Mutations in an antibody Fv directed at Syntrophomonas wolfei NAD kinase

A loop lysine, contacted by both antibody chains, was the most distinctive residue of the site on the target, NAD kinase (nadK) from Syntrophomonas wolfei subsp. wolfei. All structures were predicted, and all changes in binding were computed from them rather than measured.

Target sequence: MKIILVNNRFKENTEKKAQEIAGQLSALNVEVIIDNGLDEPYAGTVDFIMVLGGDGTMLRAARRYGQRAIPVLGVNMGTVGFLSNIEINELAEYLPLILREEYSLEARMMLEVAVFQQQSLLTRVFCLNELLLRSNSPRMLSFALEISGQKLEPYRGDGLIVSTTTGSTAYSLSAGGPIADPQLDAFIVTPVASHIINKRPLVVSPEREISLHLLEEREAIIGIDGQIKMDFGAENRVLIKRAPHPLLMVNLKAKPFFTSIDRSLQRQ

Starting Fv: VH: QVQLVESGGGVVQPGRSLRLSCTASGFTFSSYGVHWVRQAPGKGLEWVAAISYEGSNKYYAESVKGRFTISRDNSKNILFLQMDSLRLEDTAVYYCAKDRIYYGKSFYGMDVWGQGTLVTFSS VL: DIQMTQSPSSVSASVGDRVTITCRASQGIKSWLAWYQQKPGKAPKLLIYAASSLQSGVPSRFSGSGSGSDFTLTISSLQPEDFATYYCQQDNYFPLTFGGGTKVEHK

A model of the two together, with the target as the first chain:
């Protein structure tokens, strides 16, 4: 059995703990590849991915490995997030189930994001939470949104979020979007500080294709999962689809989603 | 230079057929939607047809639906208009025009035009 | 089909004048309206798209406004090269449709 162990190298406790867990797994004849973010994603065949850390570390793992249909387990090492399933002090208890593959999987929709400059593809990325288009200056943006070939009224404001249901509790929520059950597949399109009266968040079928482009020269940014940023201008366009594969999240311990929402809302 | 050049116009008899071509250069033709627009002598502009960048979506004005067929060959950078069952009211200069947005499934304005090709009838 | 009604059909104006041309759609087209300029014997030239967005290379004396059904093209100070025919076009619904044109000519 071969496992990728994902951690965040900038947190000393997670690095030490990752090495301890790797040693424990090696003693059980499990081959361990550590991904601390320094190197390119491991390209070889693996059976399981274990993420040590919070939601941010899970987002990176999803972008790197989410399209490979590999089970991904979130292991919390501190503050409980939306994407962890077990606590670090419970790992020894659940490790036999992991090794015997005695767990269920929950599919979480991802976005496929393609960014163009003029006619050329600049990049294609996959993300778990959201794409953000936002102004990078005091001036508001004017931009076009197309959903499956249908042009909506042009948007005017600070920007727009296109999120998954998993991303509904992230930036989309702060911008006024609805909380969505992560077991649903949908796009959630949330305006950011819209100046157009009655622009409301939209919930859109995951079968749709979404595109964005600016209608005026302005300094803008595309943000991905709050972790990747790129400049966006009048010569750019972004296309968004449901990614070919969902993230396969391991479920060893029941985690009541709606209880987690209440706690997270109180922490604002 | 971004350029569109129409050809295939001429004098025909009513009821006959004609195929117009539009050759594109100076840009990636396969990335853009393209249009045919016509203008009868002394008259205004009339949109005729459009085709999406990949060629799968085709749209027609009611006056030409069923008689005209728009198509494209992205490997040769050519737009076509097959005009069947021609009528006297089809007399016009025919322009091809590029849409401004690449990889769009809709159309956002015609930013580059050819100089046109004239279709007339022997009278 | 969306009917696009332009007024006036012609305007006599002098260099330096402010010229205003209106365009009305028979039903709401959001802000999806373009303006074109055409000189005799020439292909049309895109001026404005999405009601108010200025095409690259078009002088800033041209501006567009409006949404829904009512739209305006304004030339703030007419220049000798602006004597031409102007067309609006909606691109919200198929078939795409042009207005009848407005000729701006020498007084």
């Amino acid at each position: 059995m071969k496992i990728i162990l994902v951690n965040n190298r900038f947190k000393e406790n997670t690095e030490k703990k990752a090495q301890e867990i790797a040693g424990q797994l090696s003693a059980l004849n499990v081959e361990v590849i550590i991904d601390n973010g320094l190197d390119e994603p491991y390209a070889g065949t693996v059976d399981f991915i274990m993420v040590l850390g919070g939601d941010g570390t899970m987002l990176r793992a999803a972008r790197r490995y989410g399209q490979r249909a590999i089970p991904v387990l979130g292991v919390n090492m501190g503050t409980v997030g939306f994407l962890s399933n077990i606590e670090i002090n419970e790992l020894a208890e659940y490790l036999p189930l992991i090794l015997r593959e005695e767990y269920s999987l929950e599919a979480r929709m991802m976005l496929e994001v393609a960014v163009f400059q003029q006619q050329s593809l600049l990049t294609r990325v996959f993300c778990l939470n959201e794409l953000l288009l936002r102004s990078n200056s005091p001036r508001m943006l004017s931009f076009a949104l197309e959903i499956s070939g249908q042009k909506l009224e042009p948007y005017r404001g600070d920007g727009l979020i296109v999120s998954t249901t998993t991303g509904s509790t992230a930036y989309s929520l702060s911008a006024g979007g609805p909380i969505a059950d992560p077991q649903l597949d949908a796009f959630i399109v949330t305006p950011v500080a819209s100046h157009i009266i009655n622009k409301r968040p939209l919930v859109v079928s995951p079968e749709r294709e979404i595109s964005l482009h600016l209608l005026e020269e302005r300094e803008a940014i595309i943000g991905i999962d709050g972790q990747i940023k790129m400049d966006f201008g009048a010569e750019n366009r972004v296309l968004i689809k449901r990614a070919p594969h969902p993230l396969l999240m391991v479920n060893l311990k029941a985690k009541p989603f709606f209880t987690s929402i209440d706690r997270s809302l109180q922490r604002q | 230079q971004v350029q569109l050049v129409e050809s295939g116009g001429g004098v025909v008899q009513p009821g006959r057929s004609l195929r117009l071509s539009c050759t594109a250069s100076g840009f990636t033709f396969s990335s853009y939607g393209v249009h045919w627009v016509r203008q009868a002598p002394g008259k205004g502009l009339e949109w005729v047809a459009a085709i999406s960048y990949e060629g799968s979506n085709k749209y027609y004005a009611e006056s030409v639906k069923g008689r005209f067929t728009i198509s494209r060959d992205n490997s040769k950078n050519i737009l076509f208009l097959q005009m069947d069952s021609l009528r006297l009211e089809d007399t016009a200069v025919y322009y091809c025009a590029k849409d401004r947005i690449y990889y769009g499934k809709s159309f956002y304005g015609m930013d580059v035009w050819g100089q046109g090709t004239l279709v007339t009838f022997s009278s | 089909d969306i009917q696009m009604t332009q007024s006036p059909s012609s305007v006599s104006a002098s260099v330096g004048d402010r010229v205003t041309i209106t365009c009305r759609a028979s039903q709401g087209i959001k802000s999806w309206l373009a303006w074109y300029q055409q000189k005799p014997g020439k292909a049309p030239k895109l001026l404005i798209y999405a009601a108010s967005s200025l095409q690259s290379g078009v002088p800033s004396r041209f501006s567009g406004s409006g949404s829904g059904s009512d739209f305006t093209l304004t030339i703030s100070s007419l220049q000798p090269e602006d004597f031409a025919t102007y067309y609006c076009q909606q691109d919200n619904y198929f078939p795409l449709t042009f207005g009848g044109g407005t000729k701006v000519e020498h007084k």

Numbering runs sequentially along each chain, without an antibody scheme. Antibody residues are marked heavy or light, and unmarked residues belong to the target. At the start, the lysine, K151, formed a salt bridge with light D91 and lay against heavy Y108 and light W32. Heavy Y102 and heavy Y103, in CDR-H3, covered a patch around F116, Q119 and R237, while the light chain reached E153, P154 and L215. Each candidate was made from, and compared with, the best design so far, termed the parent sequence.

(1) Against the target, the form carrying heavy Y103W/G104S and light F94R was predicted to perform on a par with the parent sequence. Heavy W103 still rested on F116 and Q119 but lacked the tyrosine's hydrogen bond to the Q119 backbone. Heavy S104 gained a hydrogen bond to E146, and light R94, in CDR-L3, made no lasting contact. The salt bridge from heavy K105 to E209 was lost, as was the contact of light W32 with A144. Gains and losses may have cancelled, and the mutations were not kept.

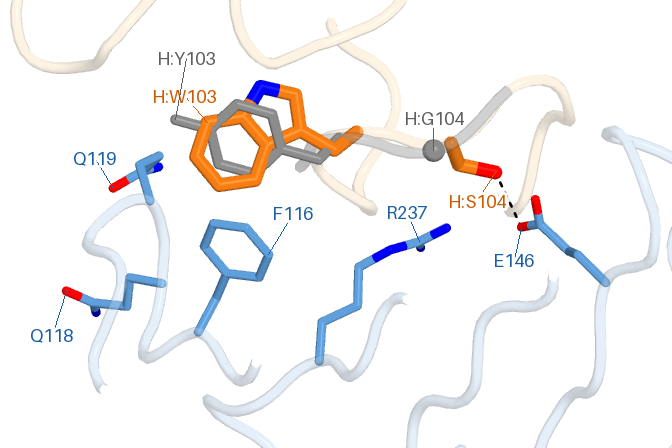
Heavy Y103W/G104S with target F116, Q118, Q119, E146 and R237, showing old side chains in gray, new ones in orange and target residues in blue. Each close-up shows one of several predicted models, with close polar atoms joined by dashes; the text counts only contacts that most of the models share.

(2) Light S53N seemed binding-neutral in the model. This CDR-L2 serine had hydrogen-bonded to the L215 backbone, whereas asparagine only grazed L215 and E216. Elsewhere, heavy K105 gained packing against E209. The serine's bond was apparently either minor or compensated, and the parent sequence was retained.

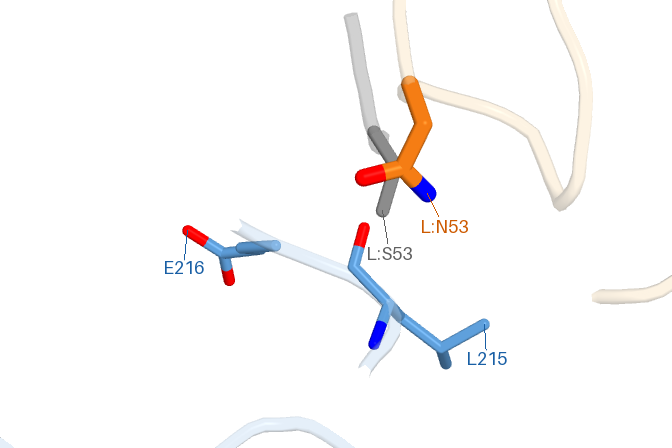
Light S53N with target L215 and E216.

(3) For heavy G104S alone, the prediction was, in short, far better. The glycine in CDR-H3 had scarcely reached E146 and R237. Serine hydrogen-bonded to E146, and heavy Y102 gained contact with Q119. A small hydroxyl donor plausibly suited the carboxylate without crowding the loop. The result also suggested that one or both accompanying mutations had masked this benefit in candidate 1. Heavy G104S was carried forward.

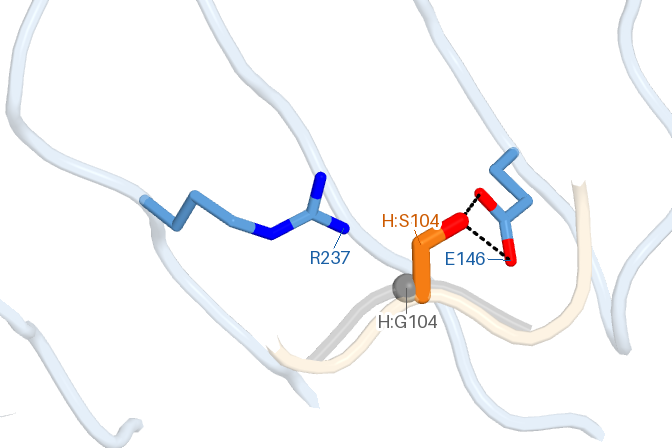
Heavy G104S with target E146 and R237.

(4) In the heavy S52Y/light F94R candidate, modelled recognition of the target was about equal to that of the parent sequence. Heavy position 52, in CDR-H2, had no persistent contact as serine or tyrosine. Light R94 just brushed G149, which the phenylalanine had not engaged, and heavy T28 gained contact with Q119. These marginal changes evidently added little, and neither mutation was kept.

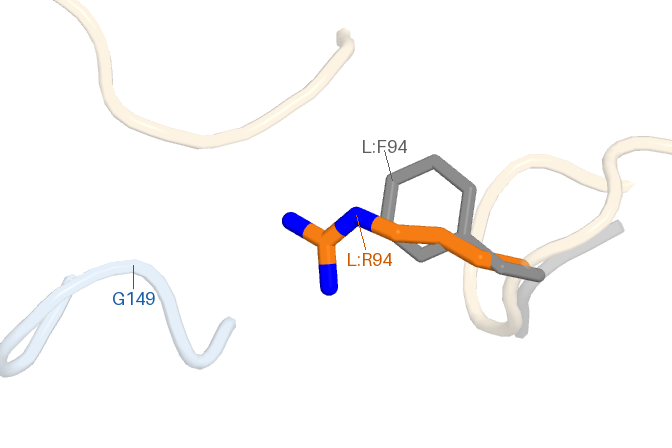
Light F94R with target G149.

(5) With heavy S104D and light S53K/F94R, the predicted hold on the target was far looser. The model could not place this candidate reliably, so its contacts could not be interpreted. The mutations removed the serines that had bonded to E146 and the L215 backbone. Repulsion between the new aspartate and E146 was a plausible contributor, but no single mutation could be blamed. The parent sequence stood.

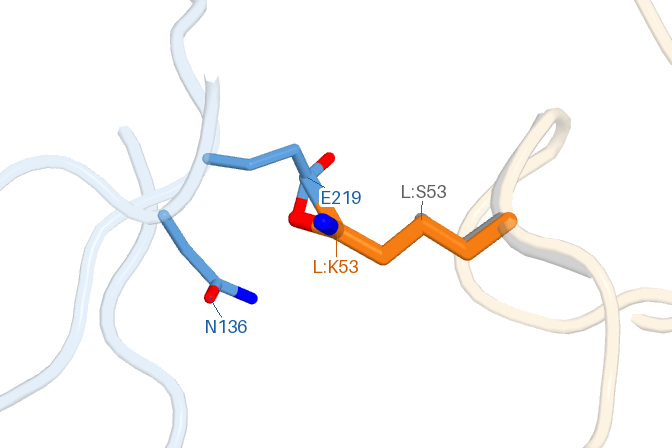
Light S53K, with the old binder laid onto the new pose, and target N136 and E219.

(6) For heavy S104D/light F94R, computed affinity probably decreased relative to the parent sequence. The aspartate lay against R237 and formed a salt bridge with it, but replaced the serine's hydrogen bond to E146 with a negative charge beside that carboxylate. Light R94 again only skimmed G149. The repulsion may have outweighed the new ion pair, and the candidate was set aside. Candidate 5 differed only by light S53K, which implicated that lysine in the larger loss, at least in this background.

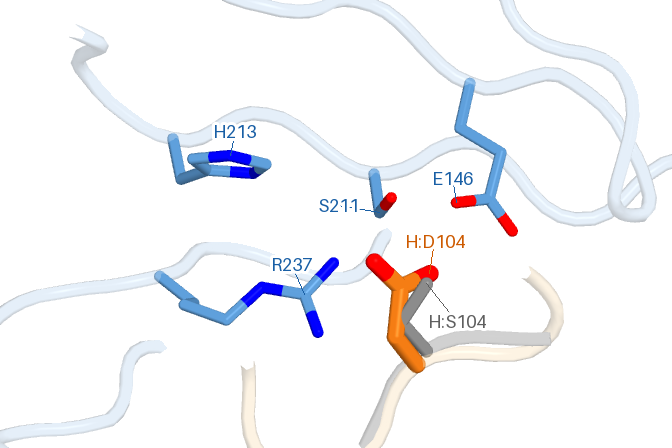
Heavy S104D with target E146, S211, H213 and R237.

(7) Against the target, the heavy S104H/light F94R form probably performed worse than the parent sequence in the model. Histidine pressed against E146, S211, H213 and R237 and hydrogen-bonded to H213, while light R94 bonded to the G149 backbone. However, the serine's bond to E146 disappeared, along with the hydrogen bonding between heavy Y102 and R237. The larger ring seemed to win its contacts at a neighbour's expense, and the parent sequence was retained.

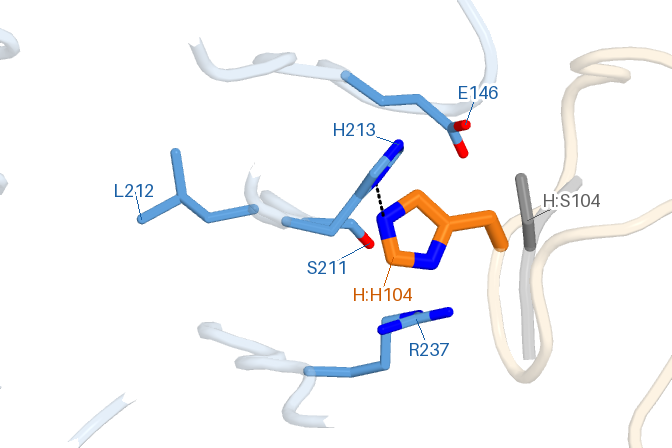
Heavy S104H with target E146, S211, L212, H213 and R237.

(8) Light S56T/F94R appeared to help predicted binding. Light R94 hydrogen-bonded to the G149 backbone, where phenylalanine had made no stable contact. Arginine is long and rich in donors, which suits it to reaching a backbone carbonyl. Light position 56, in CDR-L2, engaged the target as neither serine nor threonine. The new bond was the visible gain, but light F94R was not tested alone and had brought no net benefit in candidate 4, so the credit belonged to the pair. Both mutations were carried forward.

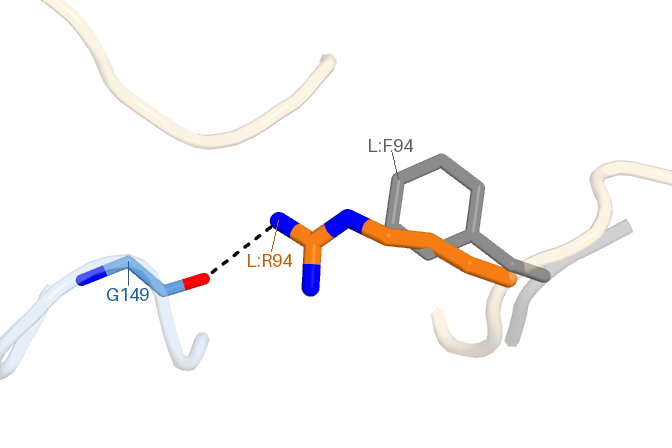
Light F94R with target G149.

(9) The predicted effect of light S52K was, in a word, neutral. The CDR-L2 serine had no regular partner, and lysine placed a positive charge near R156. Heavy S106 gained contact with E146, whereas light S31 lost its backbone hydrogen bond to E153 and light Y49 its packing against L215. The like charges seemed tolerated, perhaps because a flexible lysine at the rim can remain solvated. The mutation was not kept.

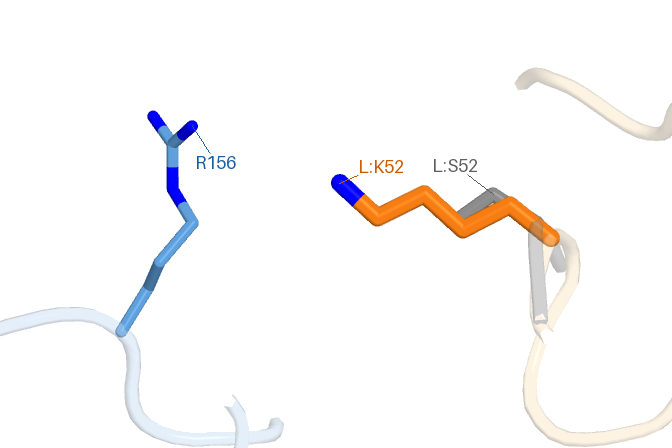
Light S52K with target R156.

(10) In the heavy Y53D/light T56S candidate, computed recognition was poorer than in the parent sequence. Neither heavy position 53, in CDR-H2, nor the reverted light position 56 touched the target consistently before or after. Nevertheless, heavy S31 lost contact with Q119, heavy K105 its salt bridge to E209, and light K30 its bond to the K151 backbone. The effect was presumably indirect, and the contacts did not reveal which mutation caused it. Both were discarded.

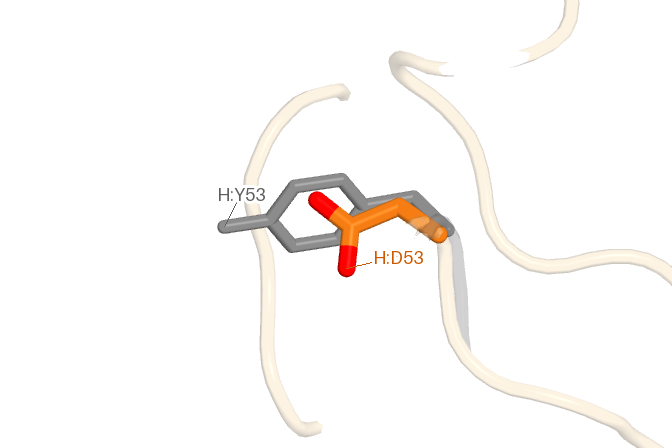
Heavy Y53D, with no target residue near enough to be drawn.

(11) With heavy Y108S/light D91W, the modelled hold on the target was far looser. In the parent sequence, heavy Y108 hydrogen-bonded to E146 and lay against K151 and H213, while light D91 held K151 through a salt bridge and a backbone hydrogen bond. No dependable binding arrangement emerged for the candidate. Removing both an aromatic wall and the countercharge likely dismantled the lysine's pocket, although the two effects were not separated. The parent sequence stood.

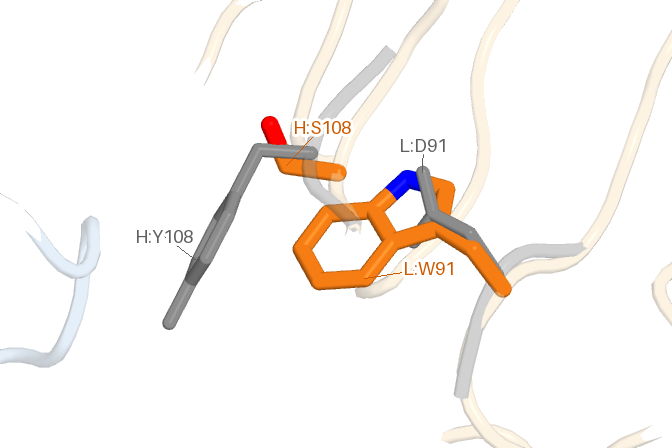
Heavy Y108S/light D91W, with the old binder laid onto the new pose and no target residue near enough to be drawn.

(12) For heavy G33Y/light T56S, predicted affinity decreased sharply, and the placement of the Fv became uncertain. Neither original residue had been in steady contact with the target, so lost direct contacts offered no explanation. The same light reversion had accompanied a smaller loss in candidate 10, hinting that a bulky ring in place of the CDR-H1 glycine disturbed the neighbouring loops. The candidate was dropped.

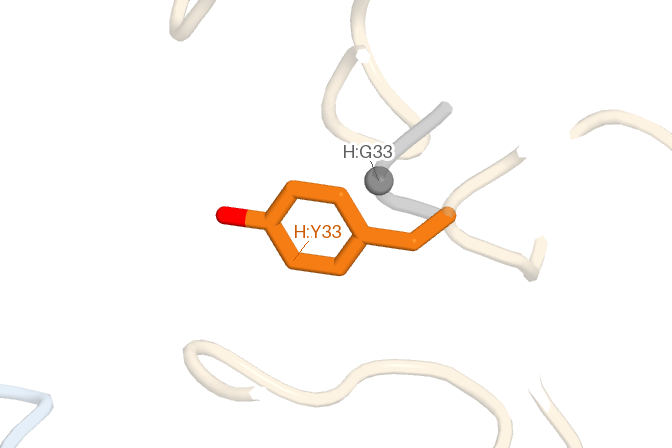
Heavy G33Y, with no target residue near enough to be drawn.

(13) Against the target, the heavy S106A/light S53F form was predicted to perform slightly better than the parent sequence. Heavy A106, in CDR-H3, kept the serine's contact with K151 and added E146 and G149. Light S53 by then only grazed L215 and E216, whereas phenylalanine settled against both and against S142. Heavy Y103 also gained a backbone hydrogen bond to R237. Nonpolar packing may have served better than hydroxyls that made no bond to the target, though neither mutation was isolated. Both were carried forward.

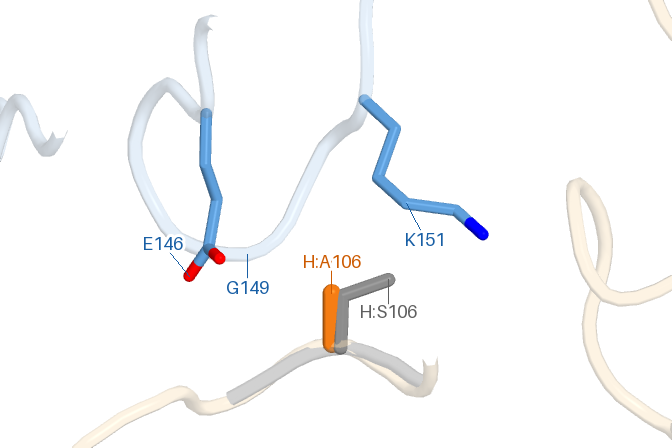
Heavy S106A with target E146, G149 and K151.

(14) Light Y93N seemed to leave predicted binding about unchanged. Neither side chain at this CDR-L3 position engaged the target. Heavy T28 gained a hydrogen bond to Q119 and light W32 gained contact with L152, while heavy Y32 lost packing against Q119 and light K30 its bond to the K151 backbone. These shifts apparently balanced, and the mutation was not kept.

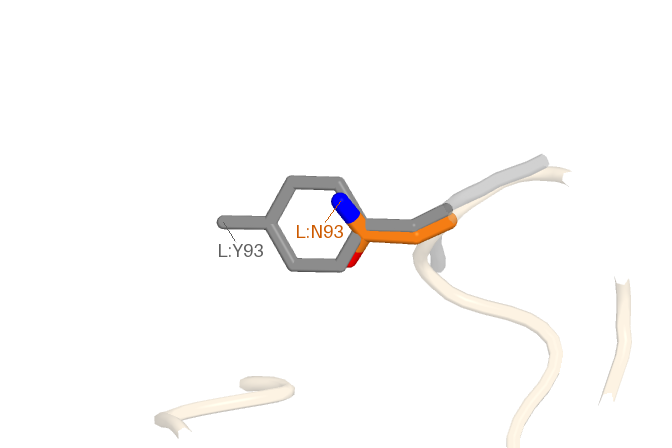
Light Y93N, with no target residue near enough to be drawn.

The best design overall was candidate 13, carrying heavy G104S/S106A and light S53F/S56T/F94R. It was predicted to bind far better than the starting Fv, through a confidently modelled interface.

Final Fv: VH: QVQLVESGGGVVQPGRSLRLSCTASGFTFSSYGVHWVRQAPGKGLEWVAAISYEGSNKYYAESVKGRFTISRDNSKNILFLQMDSLRLEDTAVYYCAKDRIYYSKAFYGMDVWGQGTLVTFSS VL: DIQMTQSPSSVSASVGDRVTITCRASQGIKSWLAWYQQKPGKAPKLLIYAASFLQTGVPSRFSGSGSGSDFTLTISSLQPEDFATYYCQQDNYRPLTFGGGTKVEHK

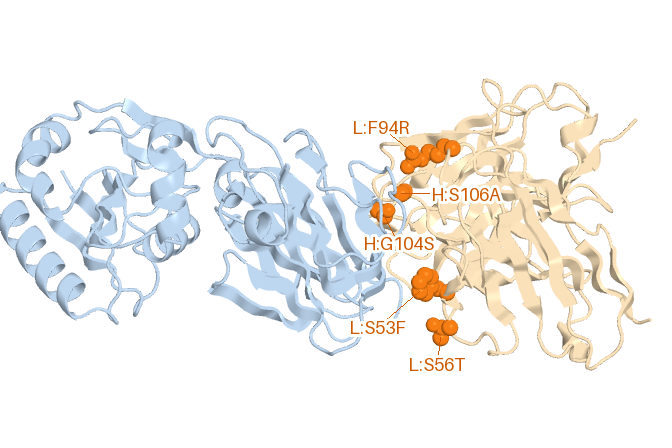
The whole final complex, with the target in pale blue, the binder in pale orange and side chains that differ from the start as orange spheres.

The predictions favored a binder that enclosed K151 with an acid at light 91 and aromatic rings at heavy 108 and light 32, while tyrosines at heavy 102 and 103 covered F116, Q119 and R237. The clearest preference was for a small, neutral hydrogen-bond donor facing E146: serine at heavy 104 far outperformed glycine, and acidic or bulky replacements were probably worse. Smaller gains, seen only in pairs, came from arginine at light 94 near the G149 backbone with threonine at light 56, and from alanine at heavy 106 with phenylalanine at light 53 against L215. On the evidence of combined mutations, the predictions disfavored stripping the K151 pocket, lysine at light 53, bulk at heavy 33 and aspartate at heavy 53, even though the last two positions had no steady contact with the target.